The target is an addiction module toxin of the RelE/StbE family from Alphaproteobacteria.

Target sequence: MRIRATSSAERDLVGIRRYISVDNPRAAQRVVGRIRSSAMRLVDQPEIGRPGERDGTREWVVSGLPYIIVYRVDWTRAEIVLLNVFHGAQDR

Starting antibody Fv, numbered sequentially along each chain: VH: EVQLQQSGPELVKPGASVKISCKASGYNFTNGPLNWVKQSPEKSLEWIGEMYPFEGQTTYNQNFKAKATLTVDQSSSTAYMQLKSLTSEDSAVYYCARYSRIRGHPHLTLIDVWGTGTTVTVSS VL: DIQMTQSPASLSASVGATVTITCRTSENIRNNLAWYQQRQGKSPQLLVYAASNLADGVPSRFSGSGSGTQYSLKINSLQSEDVARYYCQHNFYVVLTFGGGTQLEIK

Predicted starting complex, target first:
């Protein structure tokens, strides 16, 4: 399986980096890196996330961080499609 | 108070290069990215790119990738933009600008402080 | 890239009038929209952020509204010092874009 990020997921990651960097530029780089590393687990265990709010989506909580990866599994293309990355306190 | 002081106006010939400076004060220069924006004589605004001063990473608008180079000097809290191969279409006012966080919206940022502006005039 | 269509391009109104400037976006930007005022010879200044929030020090006669793909800046009780160029700008994606601007004059 391979990972593909949608434009919304890329936007969310860029926004997370911009936001954290205003207070802590070193932490911003680490947090985005940890989110990406956590997403790579979905390649090996595509269904490890819980069912998402929308039909056909799943949610994976990034361990030790307040971030939630929203994704879907495309079995036909053998892809993990990242849809969004939300902060747990963020309205969705 | 947060200030972004830019270098003075430039009058240059076609084909030359120019380097514009943006000196930051009133905040920690490595906190958040610094942006560059072009304002044409027709007053249109275009985002050129951003620079993260802490690690030196840049992101460019594709339209400016061959034109602009963004750099920083952390020790002097100064950002630079070099424009190369100048033409009359590059005549503009150039701004640096920073992001800040939005009060009451802990996950949103915006451009809140703009530099003083640098006028570049390219003439034959 | 998100296209920003700002209208009108120029606007003339009397002191005391109410004026409205609009900004339409090619995609839903979920209220990630700012308004800037640029007086002649000056740098842009933030007026409104997150579509409807006034920046510190901005007079209450300014207001922002809208959602989705359509947003507005409203100036009530227009004052002579409001002569400026106004821009909308999104901060929703990596590449930031600005509206074409609106030149406001007093007649």
């Amino acid at each position: 399986m391979r990972i593909r990020a949608t434009s919304s997921a890329e936007r969310d990651l860029v926004g997370i980096r911009r936001y954290i960097s205003v207070d802590n530029p070193r932490a911003a780089q680490r947090v985005v890196g940890r989110i990406r590393s956590s997403a790579m687990r979905l390649v090996d265990q595509p269904e490890i996330g819980r069912p998402g709010e929308r039909d056909g989506t799943r949610e994976w909580v990034v361990s030790g961080l307040p971030y939630i990866i929203v994704y879907r599994v495309d079995w036909t293309r053998a892809e993990i499609v990242l849809l969004n990355v939300f902060h747990g306190a963020q309205d969705r | 108070e947060v200030q972004l002081q830019q270098s003075g106006p430039e009058l240059v010939k076609p084909g030359a290069s120019v380097k514009i400076s943006c000196k930051a004060s009133g905040y920690n220069f490595t906190n958040g990215p610094l942006n560059w924006v072009k304002q044409s004589p027709e007053k249109s605004l275009e985002w050129i790119g951003e620079m993260y001063p802490f690690e030196g990473q840049t992101t460019y608008n594709q339209n400016f990738k061959a034109k602009a180079t963004l750099t920083v000097d952390q020790s002097s809290s100064t950002a630079y933009m070099q424009l190369k191969s100048l033409t009359s279409e590059d005549s503009a006012v150039y701004y640096c600008a920073r992001y800040s966080r939005i009060r009451g919206h802990p996950h949103l940022t915006l451009i809140d402080v703009w530099g003083t502006g640098t006028t570049v005039t390219v003439s034959s | 890239d998100i296209q920003m269509t700002q209208s009108p391009a120029s606007l003339s109104a009397s002191v005391g009038a109410t004026v409205t400037i609009t900004c339409r976006t090619s995609e839903n930007i979920r209220n990630n929209l700012a308004w800037y005022q640029q007086r002649q010879g000056k740098s842009p200044q933030l007026l409104v952020y997150a579509a409807s929030n006034l920046a510190d020090g901005v007079p209450s006669r300014f207001s922002g509204s809208g959602s989705g793909t359509q947003y507005s800046l409203k100036i009530n009780s227009l004052q002579s010092e409001d002569v400026a160029r106004y821009y909308c700008q999104h901060n929703f994606y990596v590449v930031l874009t600005f509206g074409g601007g609106t030149q406001l004059e007093i007649k």

All structures and changes in binding are computational predictions, not measurements.

The first trial combines heavy-chain Phe54→Leu and His105→Asp with light-chain Leu96→Met, and is predicted to bind worse than the template, initially the starting design. In CDR-H2, Leu54 still lies against target Pro25 and Arg26, though without an aromatic face. Asp105 only grazes target Tyr19, as histidine did, and Met96 gives up a marginal contact with target Arg18. The backbone of heavy-chain Pro106 also loses its hydrogen bond to Tyr19. No single change can be blamed.

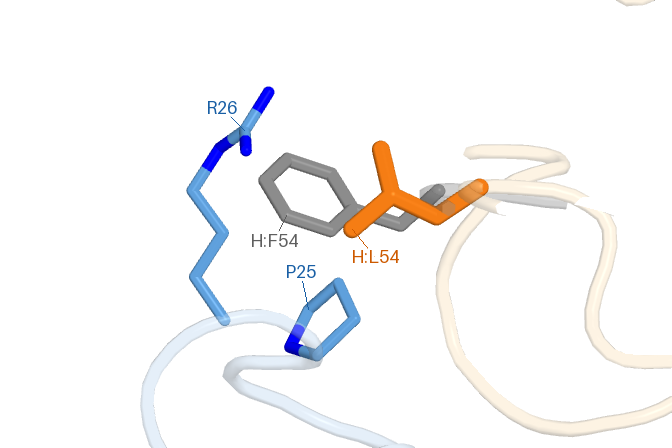
Heavy-chain Phe54→Leu beside target Pro25 and Arg26, with the old side chain gray, the new one orange and target residues blue. The close-ups each come from a single predicted structure, whose polar contacts are dashed; the text goes by what most predictions agree on, which may be fewer bonds.

Trial 2 assesses heavy-chain Tyr52→Glu and Ser100→Gly with light-chain Tyr93→Phe, and predicted binding is weaker than the template's. In the template, Tyr52 rests on target Arg17 and Ser21, Ser100 brushes target Val22, and Tyr93 lies against target Arg11. The variant cannot be placed reliably, so its contacts are unknown, but losing the ring at 52 is a plausible cost.

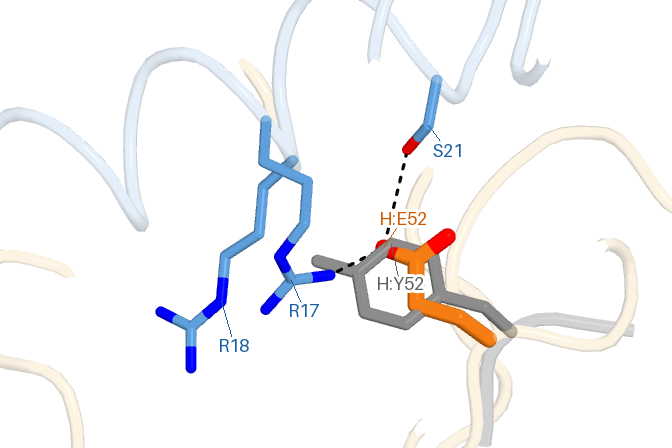
Heavy-chain Tyr52→Glu with target Arg17, Arg18 and Ser21.

With heavy-chain Thr58→Ala and light-chain Phe92→Tyr, predicted target engagement improves. Position 58 makes no lasting contact as either residue, and the ring at 92, in CDR-L3, stays against target Arg11. The added hydroxyl could suit that polar neighbor, but the contacts do not clearly explain the gain, and heavy-chain His107 even leaves target His87. Both changes enter the template.

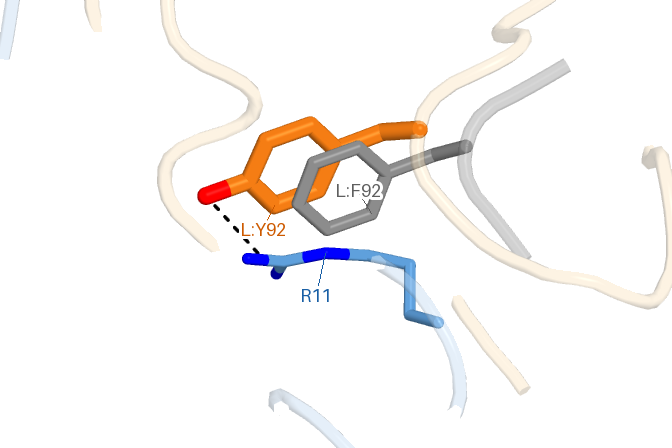
Light-chain Phe92→Tyr beside target Arg11.

For the variant with heavy-chain Tyr99→Arg, His105→Ser and Pro106→Arg, all in CDR-H3, predicted affinity is far lower than the template's. Tyr99 both lies against and hydrogen-bonds to target Arg18, whereas Arg99 holds no stable contact. Ser105 is clear of the target, Arg106 only skims target His87, and the antibody shifts position. A positive charge facing Arg18 is a likely source of repulsion.

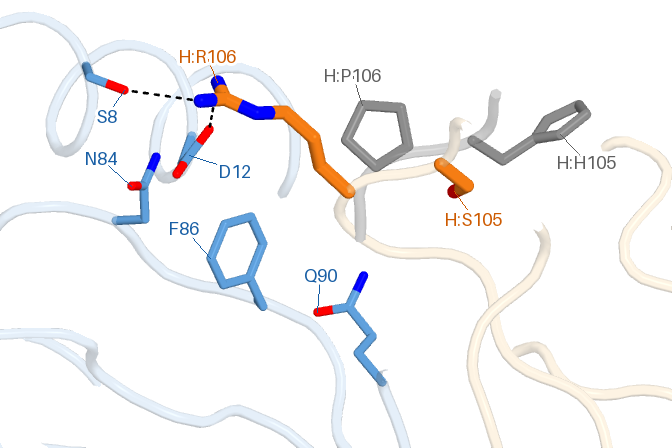
Heavy-chain Pro106→Arg and His105→Ser with target Asp12, Phe86 and Gln90, the old binder laid onto the new pose.

Trial 5 takes heavy-chain Tyr99→Arg and Pro106→Arg alone and is predicted to bind far worse than the template. No dependable binding geometry emerges. The loss therefore does not require Ser105, leaving the two arginines as candidates.

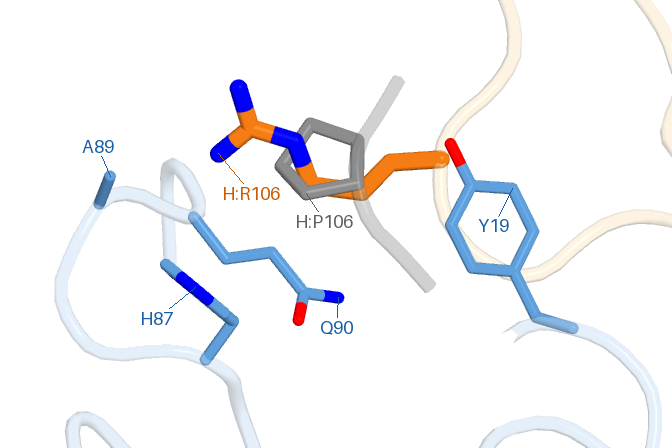
Heavy-chain Pro106→Arg with target Tyr19, His87, Ala89 and Gln90.

The next variant assessed carries heavy-chain Phe54→Ile and Tyr99→Arg, and its computed binding is far weaker. Its placement is also uncertain. Pro106 is intact here, so suspicion falls on Arg99, although removing the ring from target Pro25 and Arg26 may add to the loss.

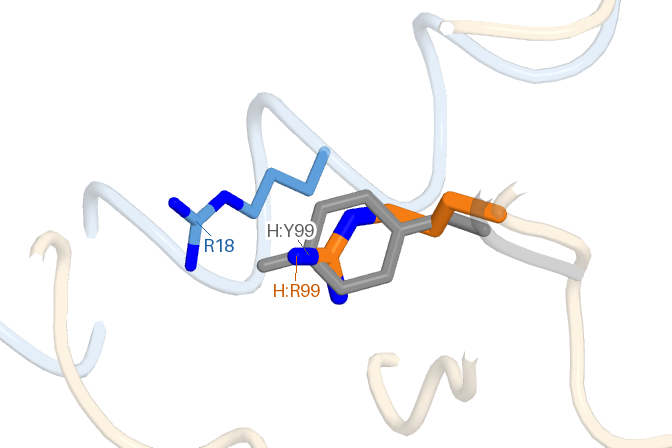
Heavy-chain Tyr99→Arg beside target Arg18.

Heavy-chain Pro106→Arg with light-chain Asn32→Ser leaves predicted engagement comparable to the template's. Light-chain position 32 has no persistent contact before or after. Arg106 trades proline's contact with target His87 for light touches on target Gln90 and Asp91, while heavy-chain His107 returns to His87. Arginine thus appears tolerable at 106, and the template is unchanged.

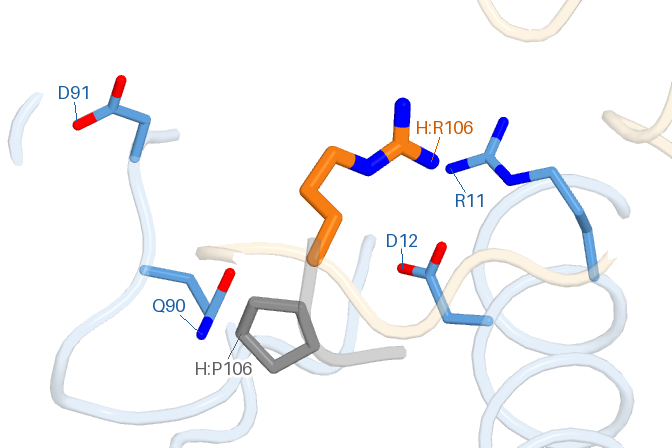
Heavy-chain Pro106→Arg with target Gln90 and Asp91, the old binder laid onto the new pose.

For heavy-chain Pro106→His and His107→Leu, predicted affinity is similar to the template's. His106 grazes target Tyr19, His87 and Ala89. Leu107 leaves target Gln90 and settles against target Ile16, Tyr19 and His87, a reasonable setting for a nonpolar side chain. This part of CDR-H3 seems able to exchange contacts with little net effect, and neither change is kept.

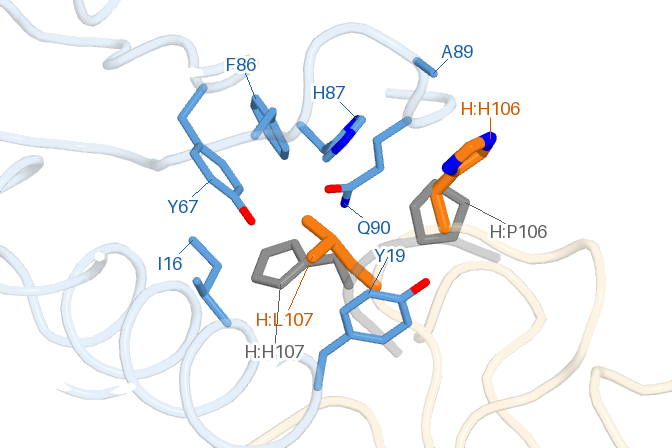
Heavy-chain His107→Leu and Pro106→His among target Ile16, Tyr19, His87 and Gln90.

Trial 9, heavy-chain Tyr52→Phe and Leu108→Glu with light-chain Tyr93→Trp, is predicted to bind worse. Phe52 preserves the contacts with target Arg17, Arg18 and Ser21, Glu108 remains at the fringe of target Tyr19, and Trp93 extends from target Arg11 to Ser7. Heavy-chain Arg101 loses its hydrogen bond to Tyr19, but other contacts are gained, and the cause of the decline is unclear.

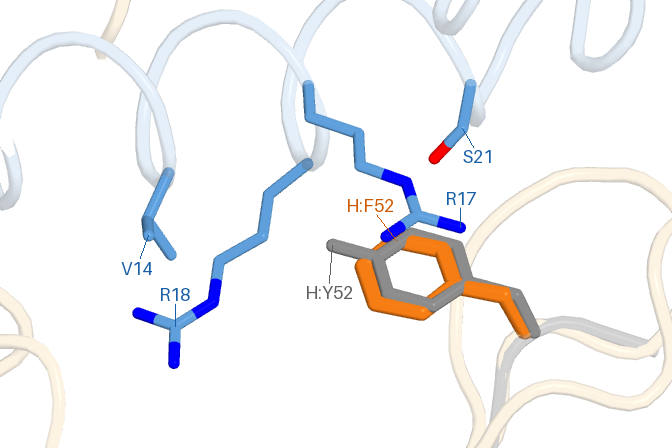
Heavy-chain Tyr52→Phe with target Arg17, Arg18 and Ser21.

Assessed next are heavy-chain Tyr52→Glu and His105→Trp, for which modelled binding is far weaker. Trp105 has no more hold on target Tyr19 than histidine had. Glu52 forms a salt bridge with target Arg17 but no longer covers target Arg18 or Ser21. Heavy-chain Glu50 also pairs with Arg17, while heavy-chain Glu55 and Gln57 lose their bonds to it. The extra acid appears to displace existing partners while giving up a broad aromatic contact.

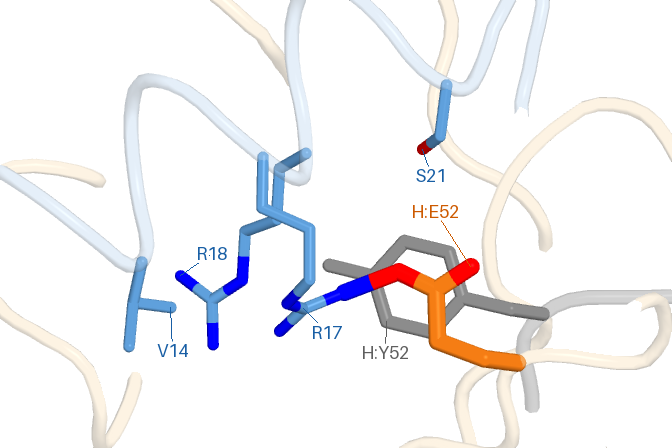
Heavy-chain Tyr52→Glu with target Val14, Arg17, Arg18 and Ser21.

Heavy-chain Asn31→Thr and Pro106→Asn reduce predicted engagement relative to the template. In CDR-H1, Asn31 hydrogen-bonds to the backbone of target Val22. Thr31 touches Val22 and target Pro25 but lacks that bond, perhaps because its hydroxyl has a shorter reach than the amide. Asn106 drops the contact with target His87, so either change could contribute.

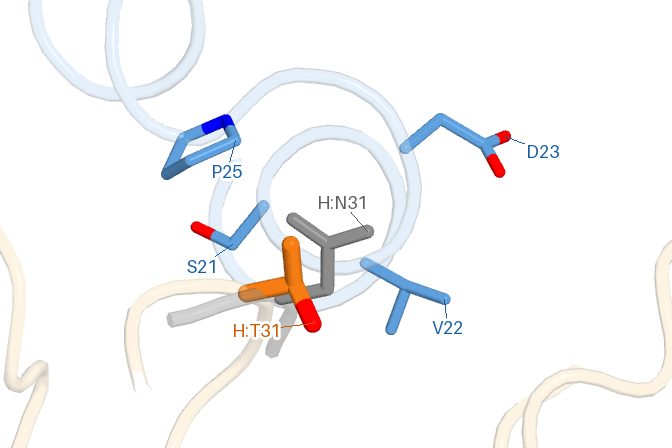
Heavy-chain Asn31→Thr with target Val22 and Pro25.

For heavy-chain Pro33→Gln with light-chain Val94→Trp, predicted affinity is far lower. In the template, Pro33 sits at the edge of target Arg18 and Ser21, while Val94 meets target Val14 and hydrogen-bonds through its backbone to Arg18. The variant has no reliable placement. Both replacements are larger, and crowding against the target helix is a possible explanation.

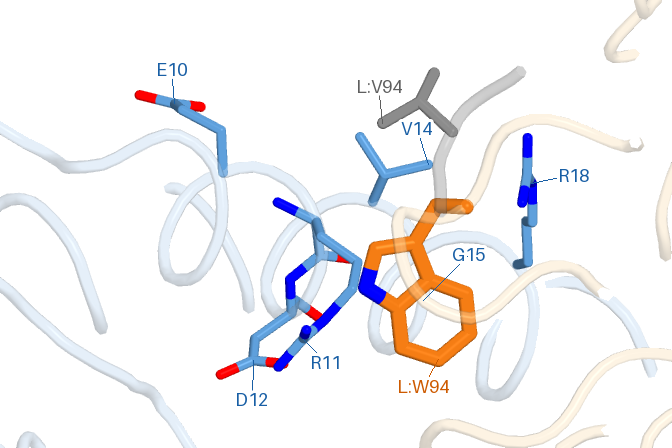
Light-chain Val94→Trp with target Arg11, Val14 and Arg18, the variant laid onto the earlier design's pose.

Trial 13, heavy-chain Tyr52→Ile with light-chain Arg30→Val, is predicted to bind far worse. Of tyrosine's three target partners, Ile52 retains only Arg17, and Val30 loses arginine's contact with target Arg92. Heavy-chain Asn31 moves its hydrogen bond from the target's Val22 backbone to that of Asp23, and heavy-chain Tyr99 loses its bond to target Arg18. A branched aliphatic side chain seems a poor substitute for the flat ring, though the light-chain change may share the cost.

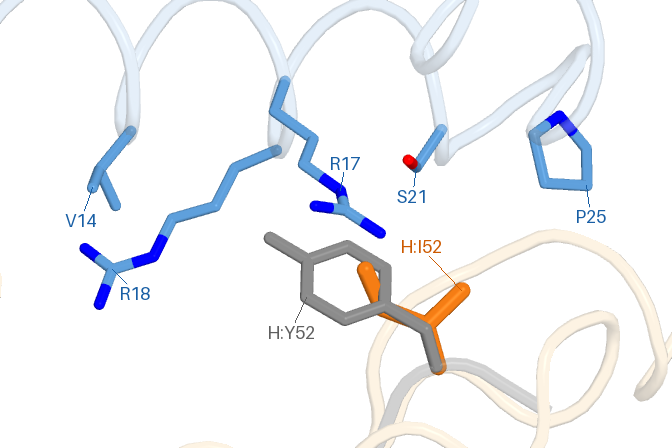
Heavy-chain Tyr52→Ile with target Arg17, Arg18 and Ser21.

The variant assessed in trial 14 carries heavy-chain His105→Ser and Pro106→Arg, and its predicted binding is stronger than the template's. The backbone of Ser105 now hydrogen-bonds to target Tyr19, and Arg106 lies against target His87 and Ala89. Heavy-chain Arg101 exchanges its hydrogen bond to Tyr19 for one to the backbone of target Ile20. A smaller residue at 105 and release of the proline constraint may together let the loop settle better. Both changes are carried forward. Trial 4 differs only by Tyr99→Arg, which isolates that change as the cause of its large predicted loss.

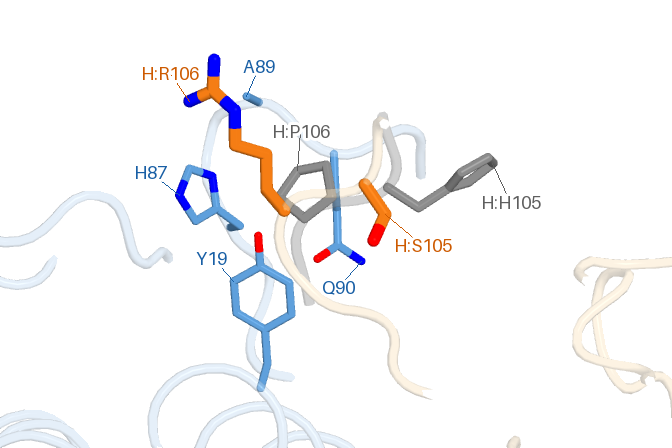
Heavy-chain Pro106→Arg and His105→Ser with target Tyr19, His87 and Ala89.

With heavy-chain Gly32→Pro and Tyr99→Arg, predicted engagement falls far below the template's, and the complex cannot be modelled with confidence. Gly32 shares a backbone hydrogen bond with target Ser21, which proline could disturb because it restricts the backbone and has no amide hydrogen. Arg99 may suffice to explain the result, however.

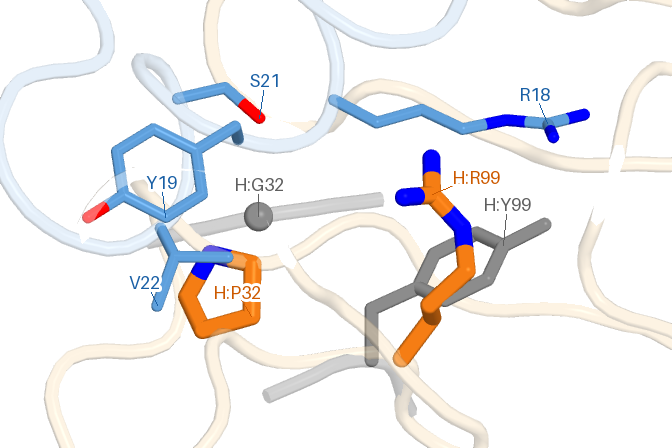
Heavy-chain Tyr99→Arg and Gly32→Pro with target Arg18 and Ser21, the variant laid onto the earlier design's pose.

For heavy-chain Tyr99→Met and Arg106→Lys with light-chain Tyr92→Gln, predicted affinity is higher. Met99 stays against target Arg18 without tyrosine's hydrogen bond, suggesting that an uncharged packing surface is enough. Lys106 keeps target His87 but not Ala89. Gln92 gives up tyrosine's packing and hydrogen bond with target Arg11 and only brushes it, while light-chain Val94 gains contact there. These mostly reduced contacts do not account for the improvement. All three changes join the template.

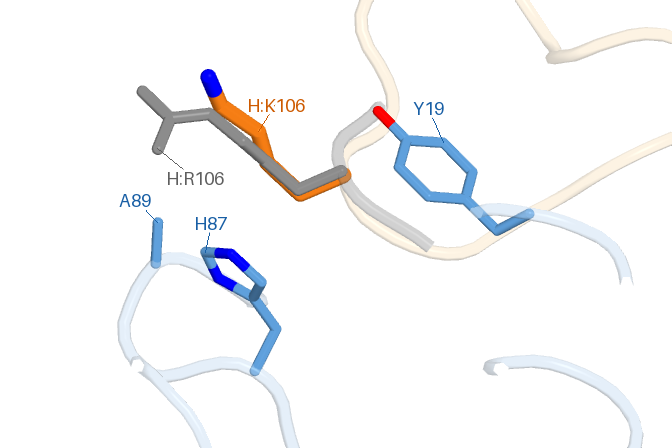
Heavy-chain Arg106→Lys with target Tyr19, His87 and Ala89.

Trial 17, heavy-chain Gly32→Ser and Leu108→Ile with light-chain Leu96→Gln, is predicted to bind far worse. Ile108 remains peripheral to target Tyr19, and Gln96 comes closer to target Arg18. Ser32 loses glycine's backbone bond to target Ser21, heavy-chain Asn31 slides from target Val22 to Asp23 and Pro25, and heavy-chain Tyr52 leaves Arg18. Even a small side chain at 32 may push CDR-H1 out of register, although this change is not tested alone.

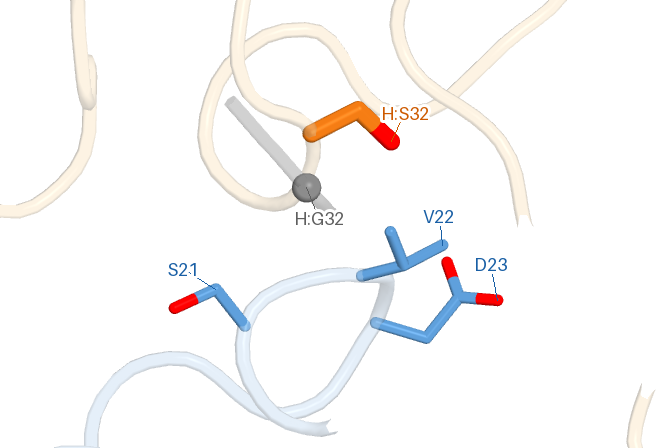
Heavy-chain Gly32→Ser with target Ser21, Val22 and Asp23.

Trial 18 assesses heavy-chain Arg101→Lys with light-chain Gln92→Tyr, and predicted binding is on par with the template's. Lys101 loses a hydrogen bond to the backbone of target Tyr19 but keeps the salt bridge to target Asp23 and the packing on Tyr19 and Val22. Heavy-chain Arg103 also pairs with Asp23. Tyr92 restores packing and a hydrogen bond with target Arg11 as light-chain Val94 withdraws from it. The gains and losses appear to balance, and neither change is adopted.

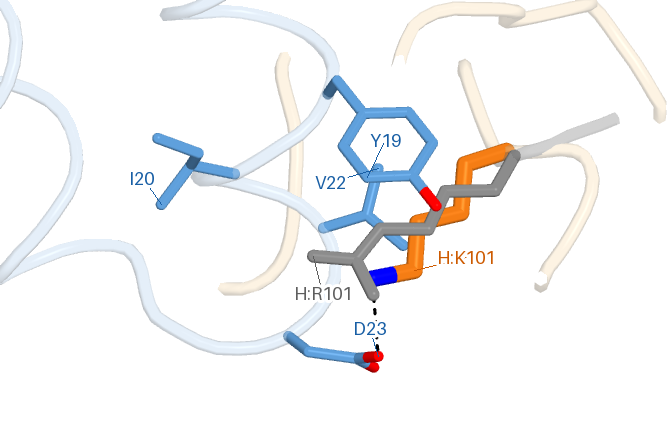
Heavy-chain Arg101→Lys with target Tyr19, Val22 and Asp23.

The best design overall is that of trial 16, carrying heavy-chain Thr58→Ala, Tyr99→Met, His105→Ser and Pro106→Lys and light-chain Phe92→Gln. It is predicted to bind far better than the starting design, with a confidently modelled interface.

Final sequence: VH: EVQLQQSGPELVKPGASVKISCKASGYNFTNGPLNWVKQSPEKSLEWIGEMYPFEGQATYNQNFKAKATLTVDQSSSTAYMQLKSLTSEDSAVYYCARMSRIRGSKHLTLIDVWGTGTTVTVSS VL: DIQMTQSPASLSASVGATVTITCRTSENIRNNLAWYQQRQGKSPQLLVYAASNLADGVPSRFSGSGSGTQYSLKINSLQSEDVARYYCQHNQYVVLTFGGGTQLEIK

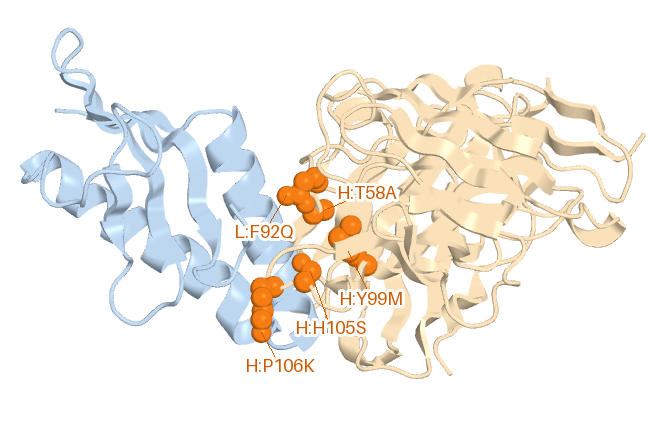
The final complex, with the target pale blue, the binder pale orange and side chains that differ from the start as orange spheres.

The predictions favor a binder centered on the target's helical surface from Arg11 to Arg26. Target Arg17 and Arg18 are met by heavy-chain Glu55 and Glu50, respectively, with Gln57 hydrogen-bonding to Arg17 and Tyr52 spread across both arginines and Ser21. Heavy-chain position 99 suits an uncharged residue, methionine or tyrosine, against Arg18. A long basic residue at heavy-chain 101 pairs with target Asp23. Heavy-chain Asn31 and Gly32 bond to the target backbone at Val22 and Ser21, Phe54 covers target Pro25 and Arg26, and light-chain Tyr93 and Val94 meet target Arg11, Val14 and Arg18. Toward target Tyr19 and His87, the favored pairing is heavy-chain Ser105 with lysine or arginine at 106, though positions 106 and 107 accept some variety, as does light-chain 92.

The clearest thing to avoid is arginine at heavy-chain 99. Less certainly, since other changes accompany them, the predictions also disfavor replacing heavy-chain Tyr52 or Gly32 and adding bulk at heavy-chain 33 or light-chain 94.